The surface covered by the binder lay mostly on helices of the target, an anti-sigma factor antagonist from Nocardioides, and ran onto the loops beside them. It was largely nonpolar, with charged and polar groups around its margins. The binder was a 77-residue miniprotein that met it with two helices.

Target sequence: MELDIARVGSELSPRGSVDLVSRQQLVDAGREVLAEHQSLTLNMKAVDFMDSVGLGALIELAKLASAAGGSLAVIEPSRSVHRLLTVTGLADAWPPAESPAEPPSDGGR

Starting binder sequence: SEEEEEEEFLKELIAFFEDFDKFAQDILRELKEAKKNGGDKEKIKEIKKIYREAEKENLKQIREFVEKYKAKKKKKD

Co-folded model of the target and the binder:
Amino acid sequence: MELDIARVGSELSPRGSVDLVSRQQLVDAGREVLAEHQSLTLNMKAVDFMDSVGLGALIELAKLASAAGGSLAVIEPSRSVHRLLTVTGLADAWPPAESPAEPPSDGGR
Amino acid sequence: SEEEEEEEFLKELIAFFEDFDKFAQDILRELKEAKKNGGDKEKIKEIKKIYREAEKENLKQIREFVEKYKAKKKKKD
Repeated sequence: MELDIARVGSELSPRGSVDLVSRQQLVDAGREVLAEHQSLTLNMKAVDFMDSVGLGALIELAKLASAAGGSLAVIEPSRSVHRLLTVTGLADAWPPAESPAEPPSDGGR
Repeated sequence: SEEEEEEEFLKELIAFFEDFDKFAQDILRELKEAKKNGGDKEKIKEIKKIYREAEKENLKQIREFVEKYKAKKKKKD
């Protein structure tokens, strides 16, 4: 409901909250990309809030991208997104991004 | 094999989130109903509490599962 999603080709740029209310909007947008492309890129720098349901949406999209023969890449994860990945331990074990090239200090740059 | 262990880890991780998403959809439906019925504030508060507690437990279980996987790989050190 409070999520805007911009699309350029195979890249989605969600803005706002990815949570219980909005997760399906993100998944639906990702399905449309994967119907035309094999891979999906999520630029998540404008996601200022995400909960465990939002993280589940990322996992679902990763599964769908893999089934299409490609992959999901998460680029520029916001502090909120990165914190959730860290709390679950997924940043180390199953990173949705290909590289932690931007492990910015969350408290400062 | 390491390849098989990684595939099993991913499958179980996905299952954790798929199971929780089904529960969350029921929670969302209940919240919408409670808001339509003149905004039953006591019911809304109860539903939000149930969701928050379930989310915390789900994240904890995921963390424990992930740490067990990491421990397996680290133990081969």

At the outset, the first helix laid L13, I14 and F17 against target I59, while the second stretched from target D51 and S52 past T88 to D92. Each step applied one or more swaps to the best design so far, the incumbent. All structures and binding outcomes were computational estimates, and none was measured.

In the first step, E6W+K73R, the predicted strength of binding grew. Neither original residue had a steady partner, whereas W6 in the first helix rested on target W94, and R73 in the second hydrogen-bonded to the backbone of target A93. Both swaps were kept.

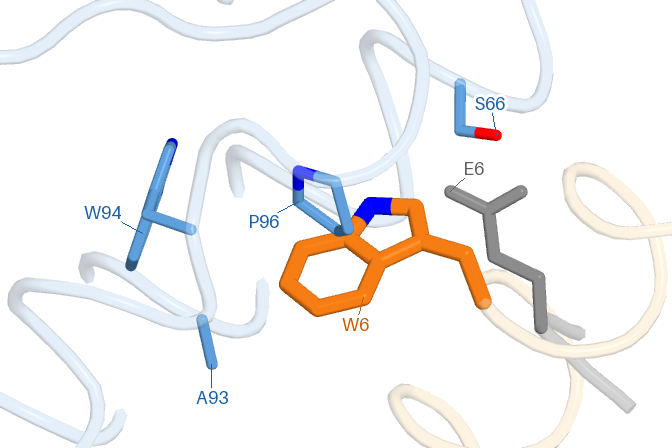
E6W near target S66, A93, W94 and P96, with the old side chain gray, the new one orange and target residues blue. The close-ups each come from a single predicted structure, whose polar contacts are dashed; the description keeps to bonds found in a majority of the models.

The computed outcome for the reversion R73K, relative to the incumbent, was a wash. Lysine lost the hydrogen bond and only grazed target A93, which suggested that the tryptophan had supplied the earlier gain. R73 stayed.

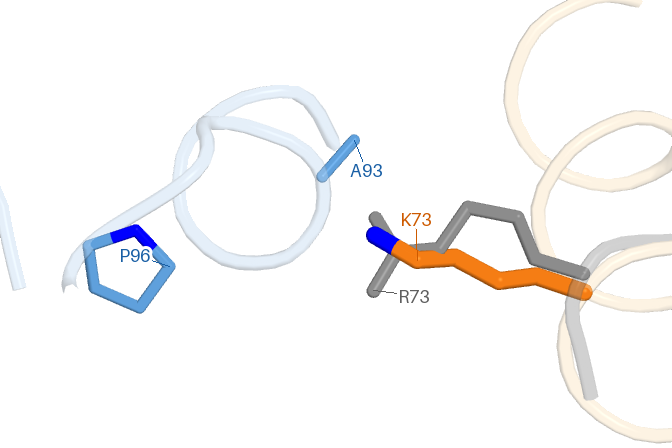
R73K beside target A93 and P96.

With E3Q+I62V, the binder was expected to bind more tightly. Position 3 exchanged a like-charge approach to target E98 for a hydrogen bond to target S66, while the smaller V62 still met target T88. Relief of repulsion was plausible, but the swaps were never separated, and both were carried forward.

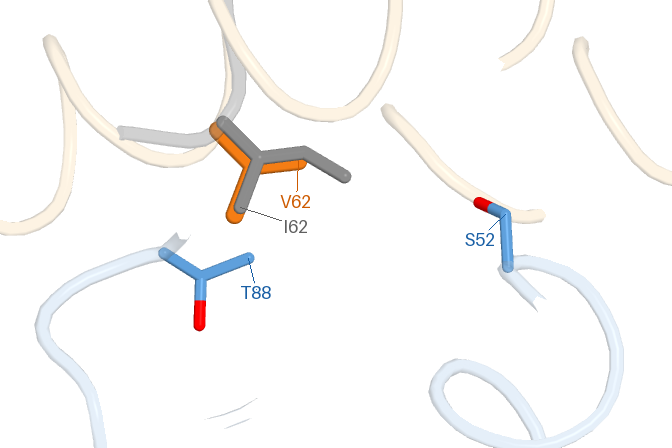
I62V with target S52 and T88.

K70L seemed not to matter for predicted binding. Leucine still lay against target D92 and A93 but gave up the salt bridge to D92 and the hydrogen bond to the G89 backbone. Those polar links appeared dispensable, or were offset as binder R73 regained its bond to A93. The incumbent stood.

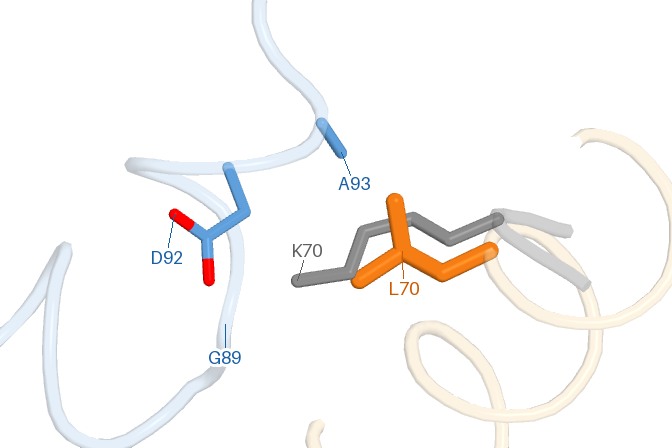
K70L alongside target G89, D92 and A93.

Grafting W6S onto the incumbent loosened its modelled grip on the target. The indole had covered target W94 and P96, whereas serine found no lasting contact, presumably being too small to reach those rings. W6 was retained.

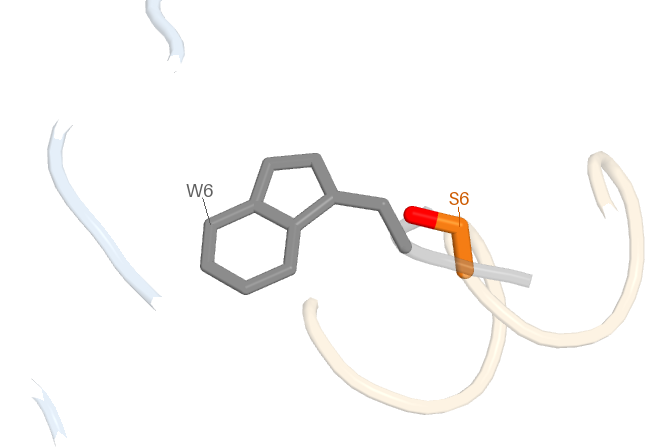
W6S, with no target residue near enough to be drawn.

Put simply, E55R was predicted to make the binder stick far less tightly. Glutamate had hydrogen-bonded to the backbone of target S52 despite the like charge of nearby D51. Arginine touched D51 but lost that bond, suggesting that a hydrogen-bond acceptor mattered more here than an opposite charge. The swap was dropped.

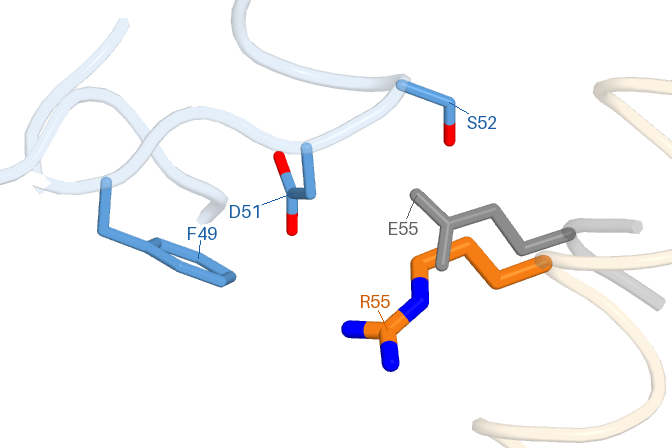
E55R near target F49, D51 and S52.

For the Y51N+V62R variant, computed binding strength shrank sharply. Binder Y51 had hydrogen-bonded to target D51, and V62 had sat against target T88. The variant could not be placed reliably on the target, so no new contacts explained the loss or assigned it to either swap. Both were discarded.

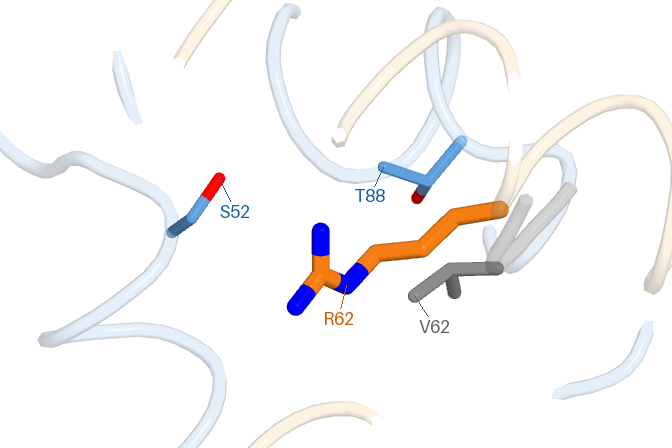
V62R with target S52 and T88.

Against the incumbent, the predicted outcome for W6L+F20H was a loss. Leucine did not hold target W94 and P96, while H20 kept phenylalanine's contacts with target S52 and V53 and added a hydrogen bond to S52. The lost tryptophan packing echoed W6S, but a shifted pose and the second swap left the cause open. Neither was kept.

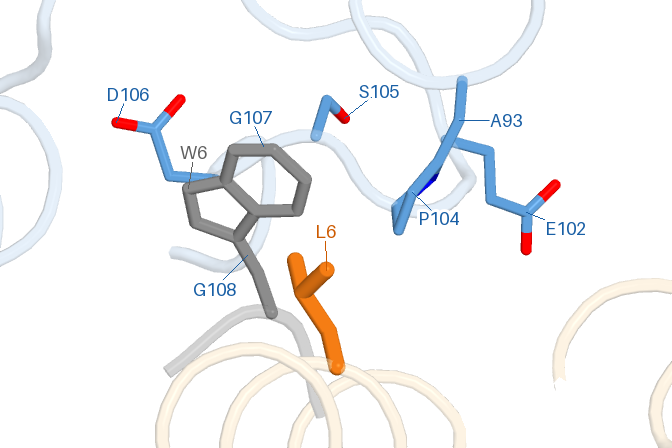
W6L with target A93, E102 and P104 through G108.

With F17V+R63H, the binder was expected to bind less tightly. F17 had spread across target S52, L55, G56 and I59, none of which valine steadily reached. H63 kept a hydrogen bond to the target backbone at V87 but lost the one at T86. Either change could have contributed, and the incumbent remained.

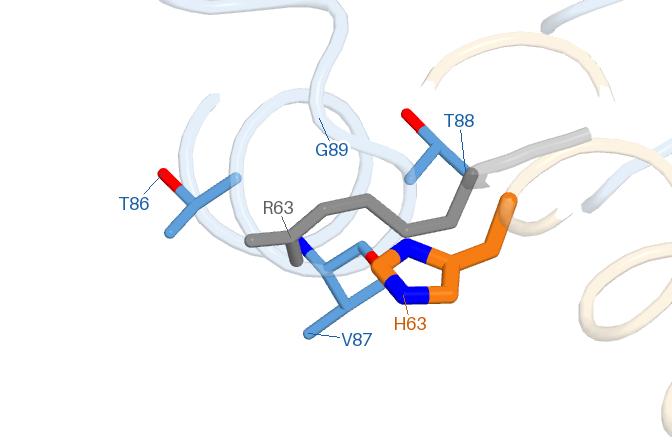
R63H along target T86, V87, T88 and G89.

E7A seemed to help predicted binding and was adopted. Glutamate had hydrogen-bonded to target S66, which alanine merely brushed, so the contacts did not explain the gain. Alanine may have stabilized the helix or spared the cost of stripping water from a charge.

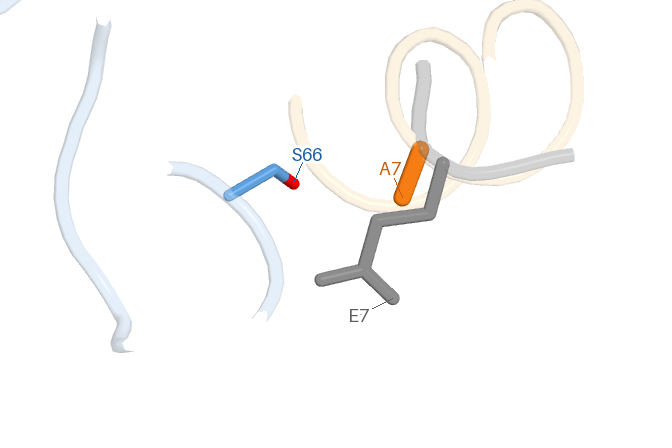
E7A next to target S66.

Introducing F17I greatly loosened the incumbent's modelled grip. Isoleucine still touched target G56 and I59 but no longer S52 or L55. Nonpolar character alone was apparently insufficient, perhaps because a flat ring better covered the space over a glycine. F17 stayed.

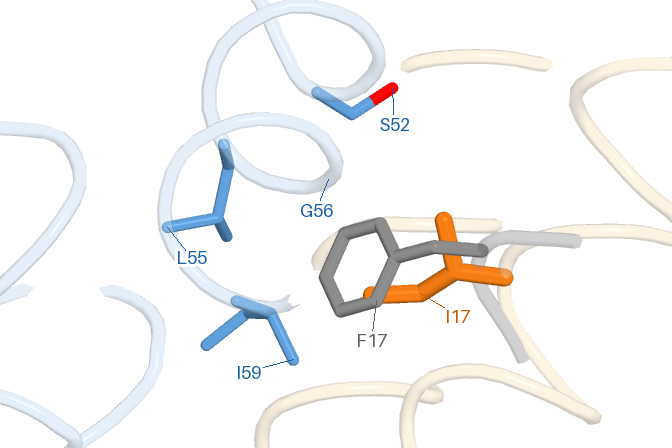
F17I facing target S52, L55, G56 and I59.

In short, L13K made the binder stick far less tightly in the prediction. Leucine had rested on target I59, whereas lysine lay against L90 and hydrogen-bonded to the target backbone at T88 and G89. The pose shifted, and the new bonds probably did not repay placing a charge amid nonpolar residues. The swap was rejected.

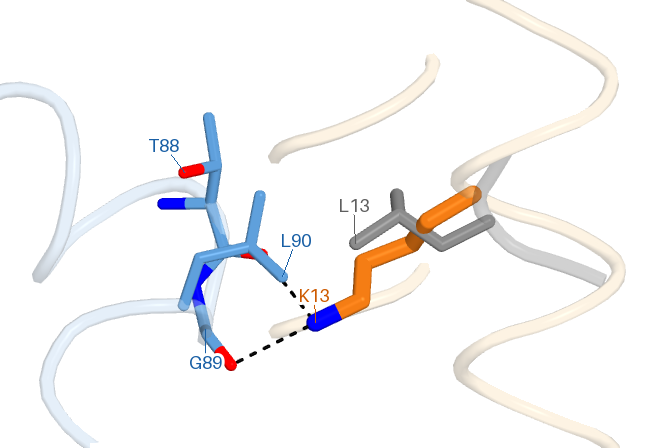
L13K with target T88, G89 and L90.

For F17H+V66N, the expected strength of binding fell steeply. Of phenylalanine's target partners, histidine retained only I59, while N66 kept target G89 but lost L90. Both swaps put polar groups where nonpolar ones had packed, although their shares of the loss were unresolved. Neither went forward.

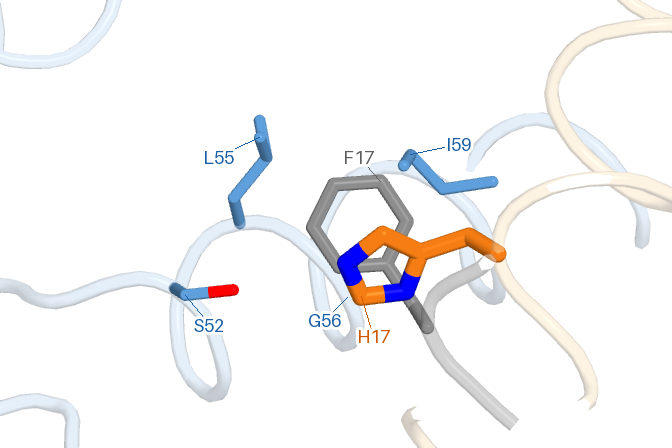
F17H opposite target S52, L55, G56 and I59.

The modelled outcome for L59K was a loss relative to the incumbent. Leucine had spanned target S52 and L84, while lysine met L84 and T88, likely bringing its charge into a poorly hydrated spot. Leucine was retained.

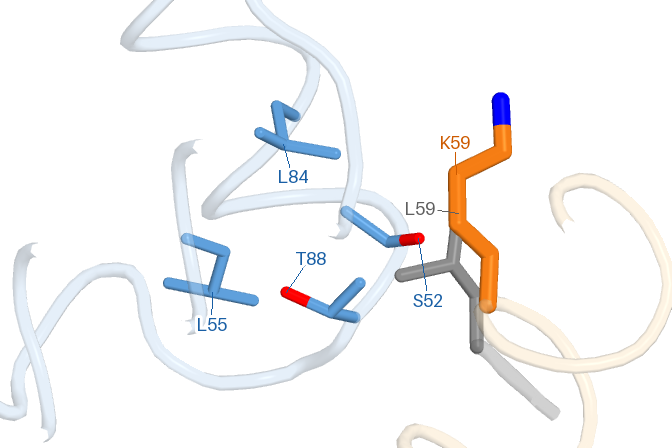
L59K among target S52, L55, L84 and T88.

With D21L, tighter binding was expected, and the variant became the incumbent. Leucine gave up aspartate's salt bridge to target R23 but still lay against that residue. An exposed salt bridge often contributes little, and leucine may have better suited both the arginine's aliphatic stem and the binder's own helix.

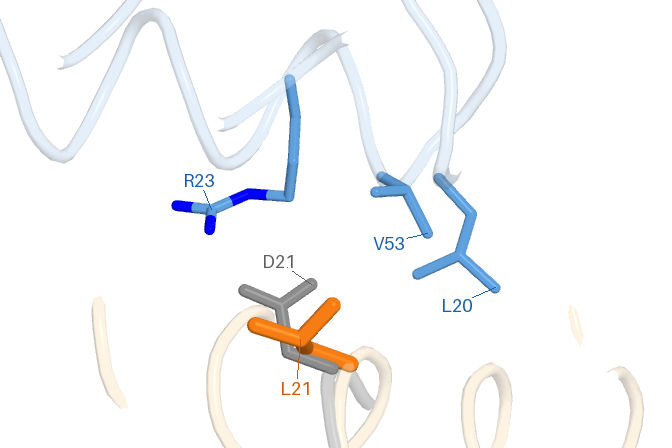
D21L near target L20, R23 and V53.

Y69V seemed to hurt computed binding. Tyrosine had reached from the second helix to target A93, whereas valine had no consistent partner. Shorter reach offered a likely explanation, and Y69 was kept.

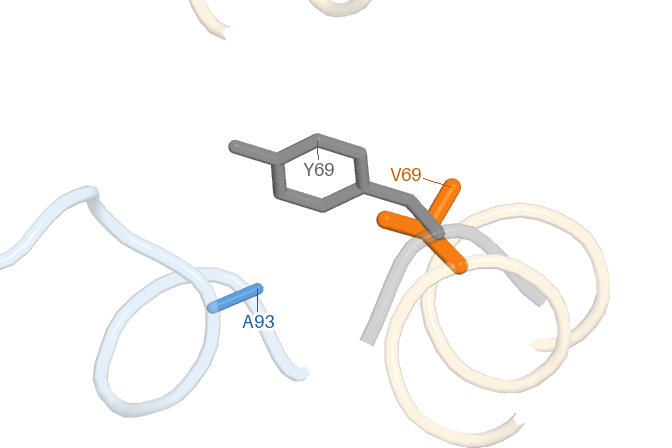
Y69V with target A93.

Adding A24H to the incumbent weakened its predicted grip. Alanine had fitted against target L20, while histidine met target V53 instead, and binder N58 lost its hydrogen bond to target S52. The larger side chain may have disturbed a close fit, and it was not adopted.

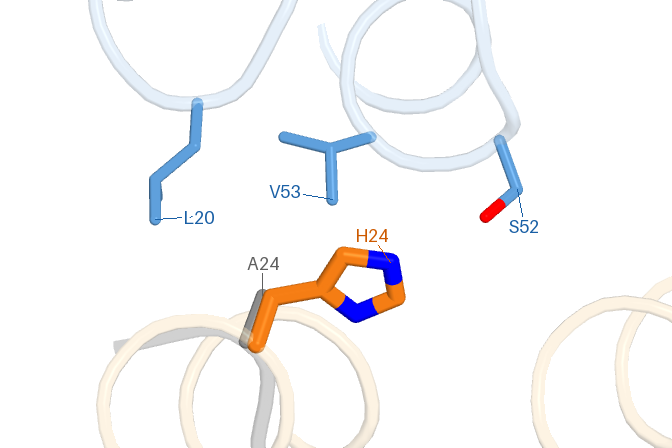
A24H beside target L20, S52 and V53.

Put plainly, A7E+E55S was predicted to make the binder stick much less tightly. E7 recovered its hydrogen bond to target S66, but S55 scarcely reached target S52 and lost the bond to its backbone. The pair was set aside.

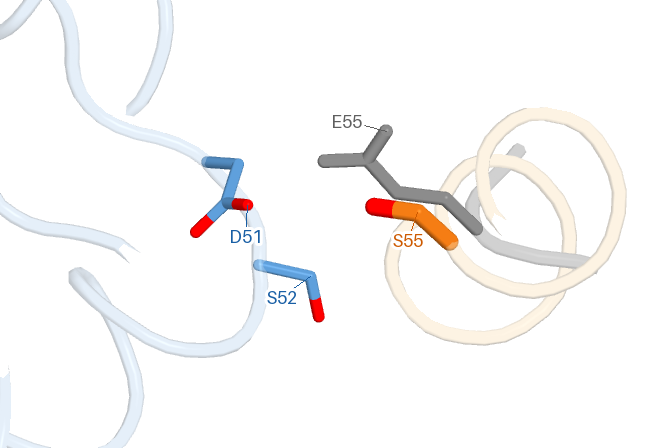
E55S, made together with A7E, near target D51 and S52.

For E55S alone, predicted binding strength also shrank, though less severely. Serine again lost the backbone bond to target S52, which apparently outweighed removing a like charge beside target D51. The larger loss with A7E agreed with the earlier preference for alanine at position 7. E55 stayed.

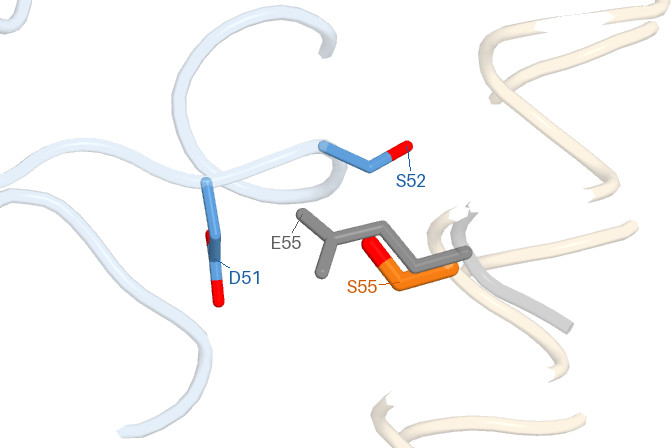
E55S alone, near target D51 and S52.

The best design overall carried E3Q+E6W+E7A+D21L+I62V+K73R. Its interface was modelled with confidence, and it was predicted to bind far better than the starting binder.

Final binder sequence: SEQEEWAEFLKELIAFFEDFLKFAQDILRELKEAKKNGGDKEKIKEIKKIYREAEKENLKQVREFVEKYKAKRKKKD

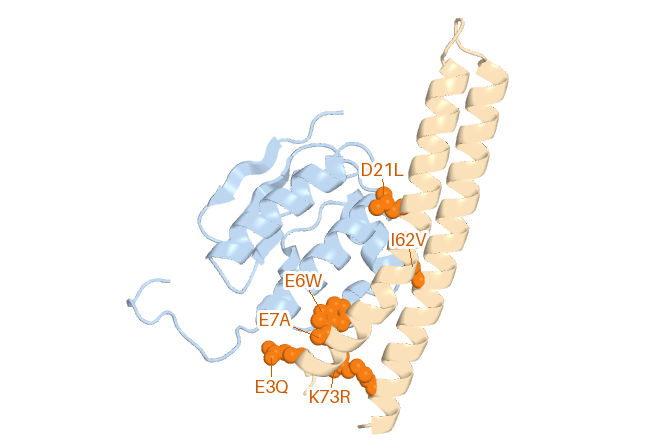
The final complex, with the target pale blue, the binder pale orange and side chains that differ from the start as orange spheres.

Taken together, the predictions favored a first helix with a nonpolar face: tryptophan at position 6 against target W94 and its neighbors, leucine at 13 on target I59, and phenylalanine at 17 across target L55, G56 and I59. Around these, they preferred alanine to glutamate at 7, leucine to aspartate at 21, and alanine to histidine at 24. On the second helix, they favored glutamate at 55 to bond with the backbone of target S52, leucine at 59 against target L84, and tyrosine at 69 reaching target A93.

They disfavored smaller replacements for the aromatic residues at 6, 17 and 69, lysine at 13 or 59, and arginine or serine at 55. Charge pairing was a poor guide on this surface, since the salt bridges to target R23 and D92 could each be given up without a predicted cost.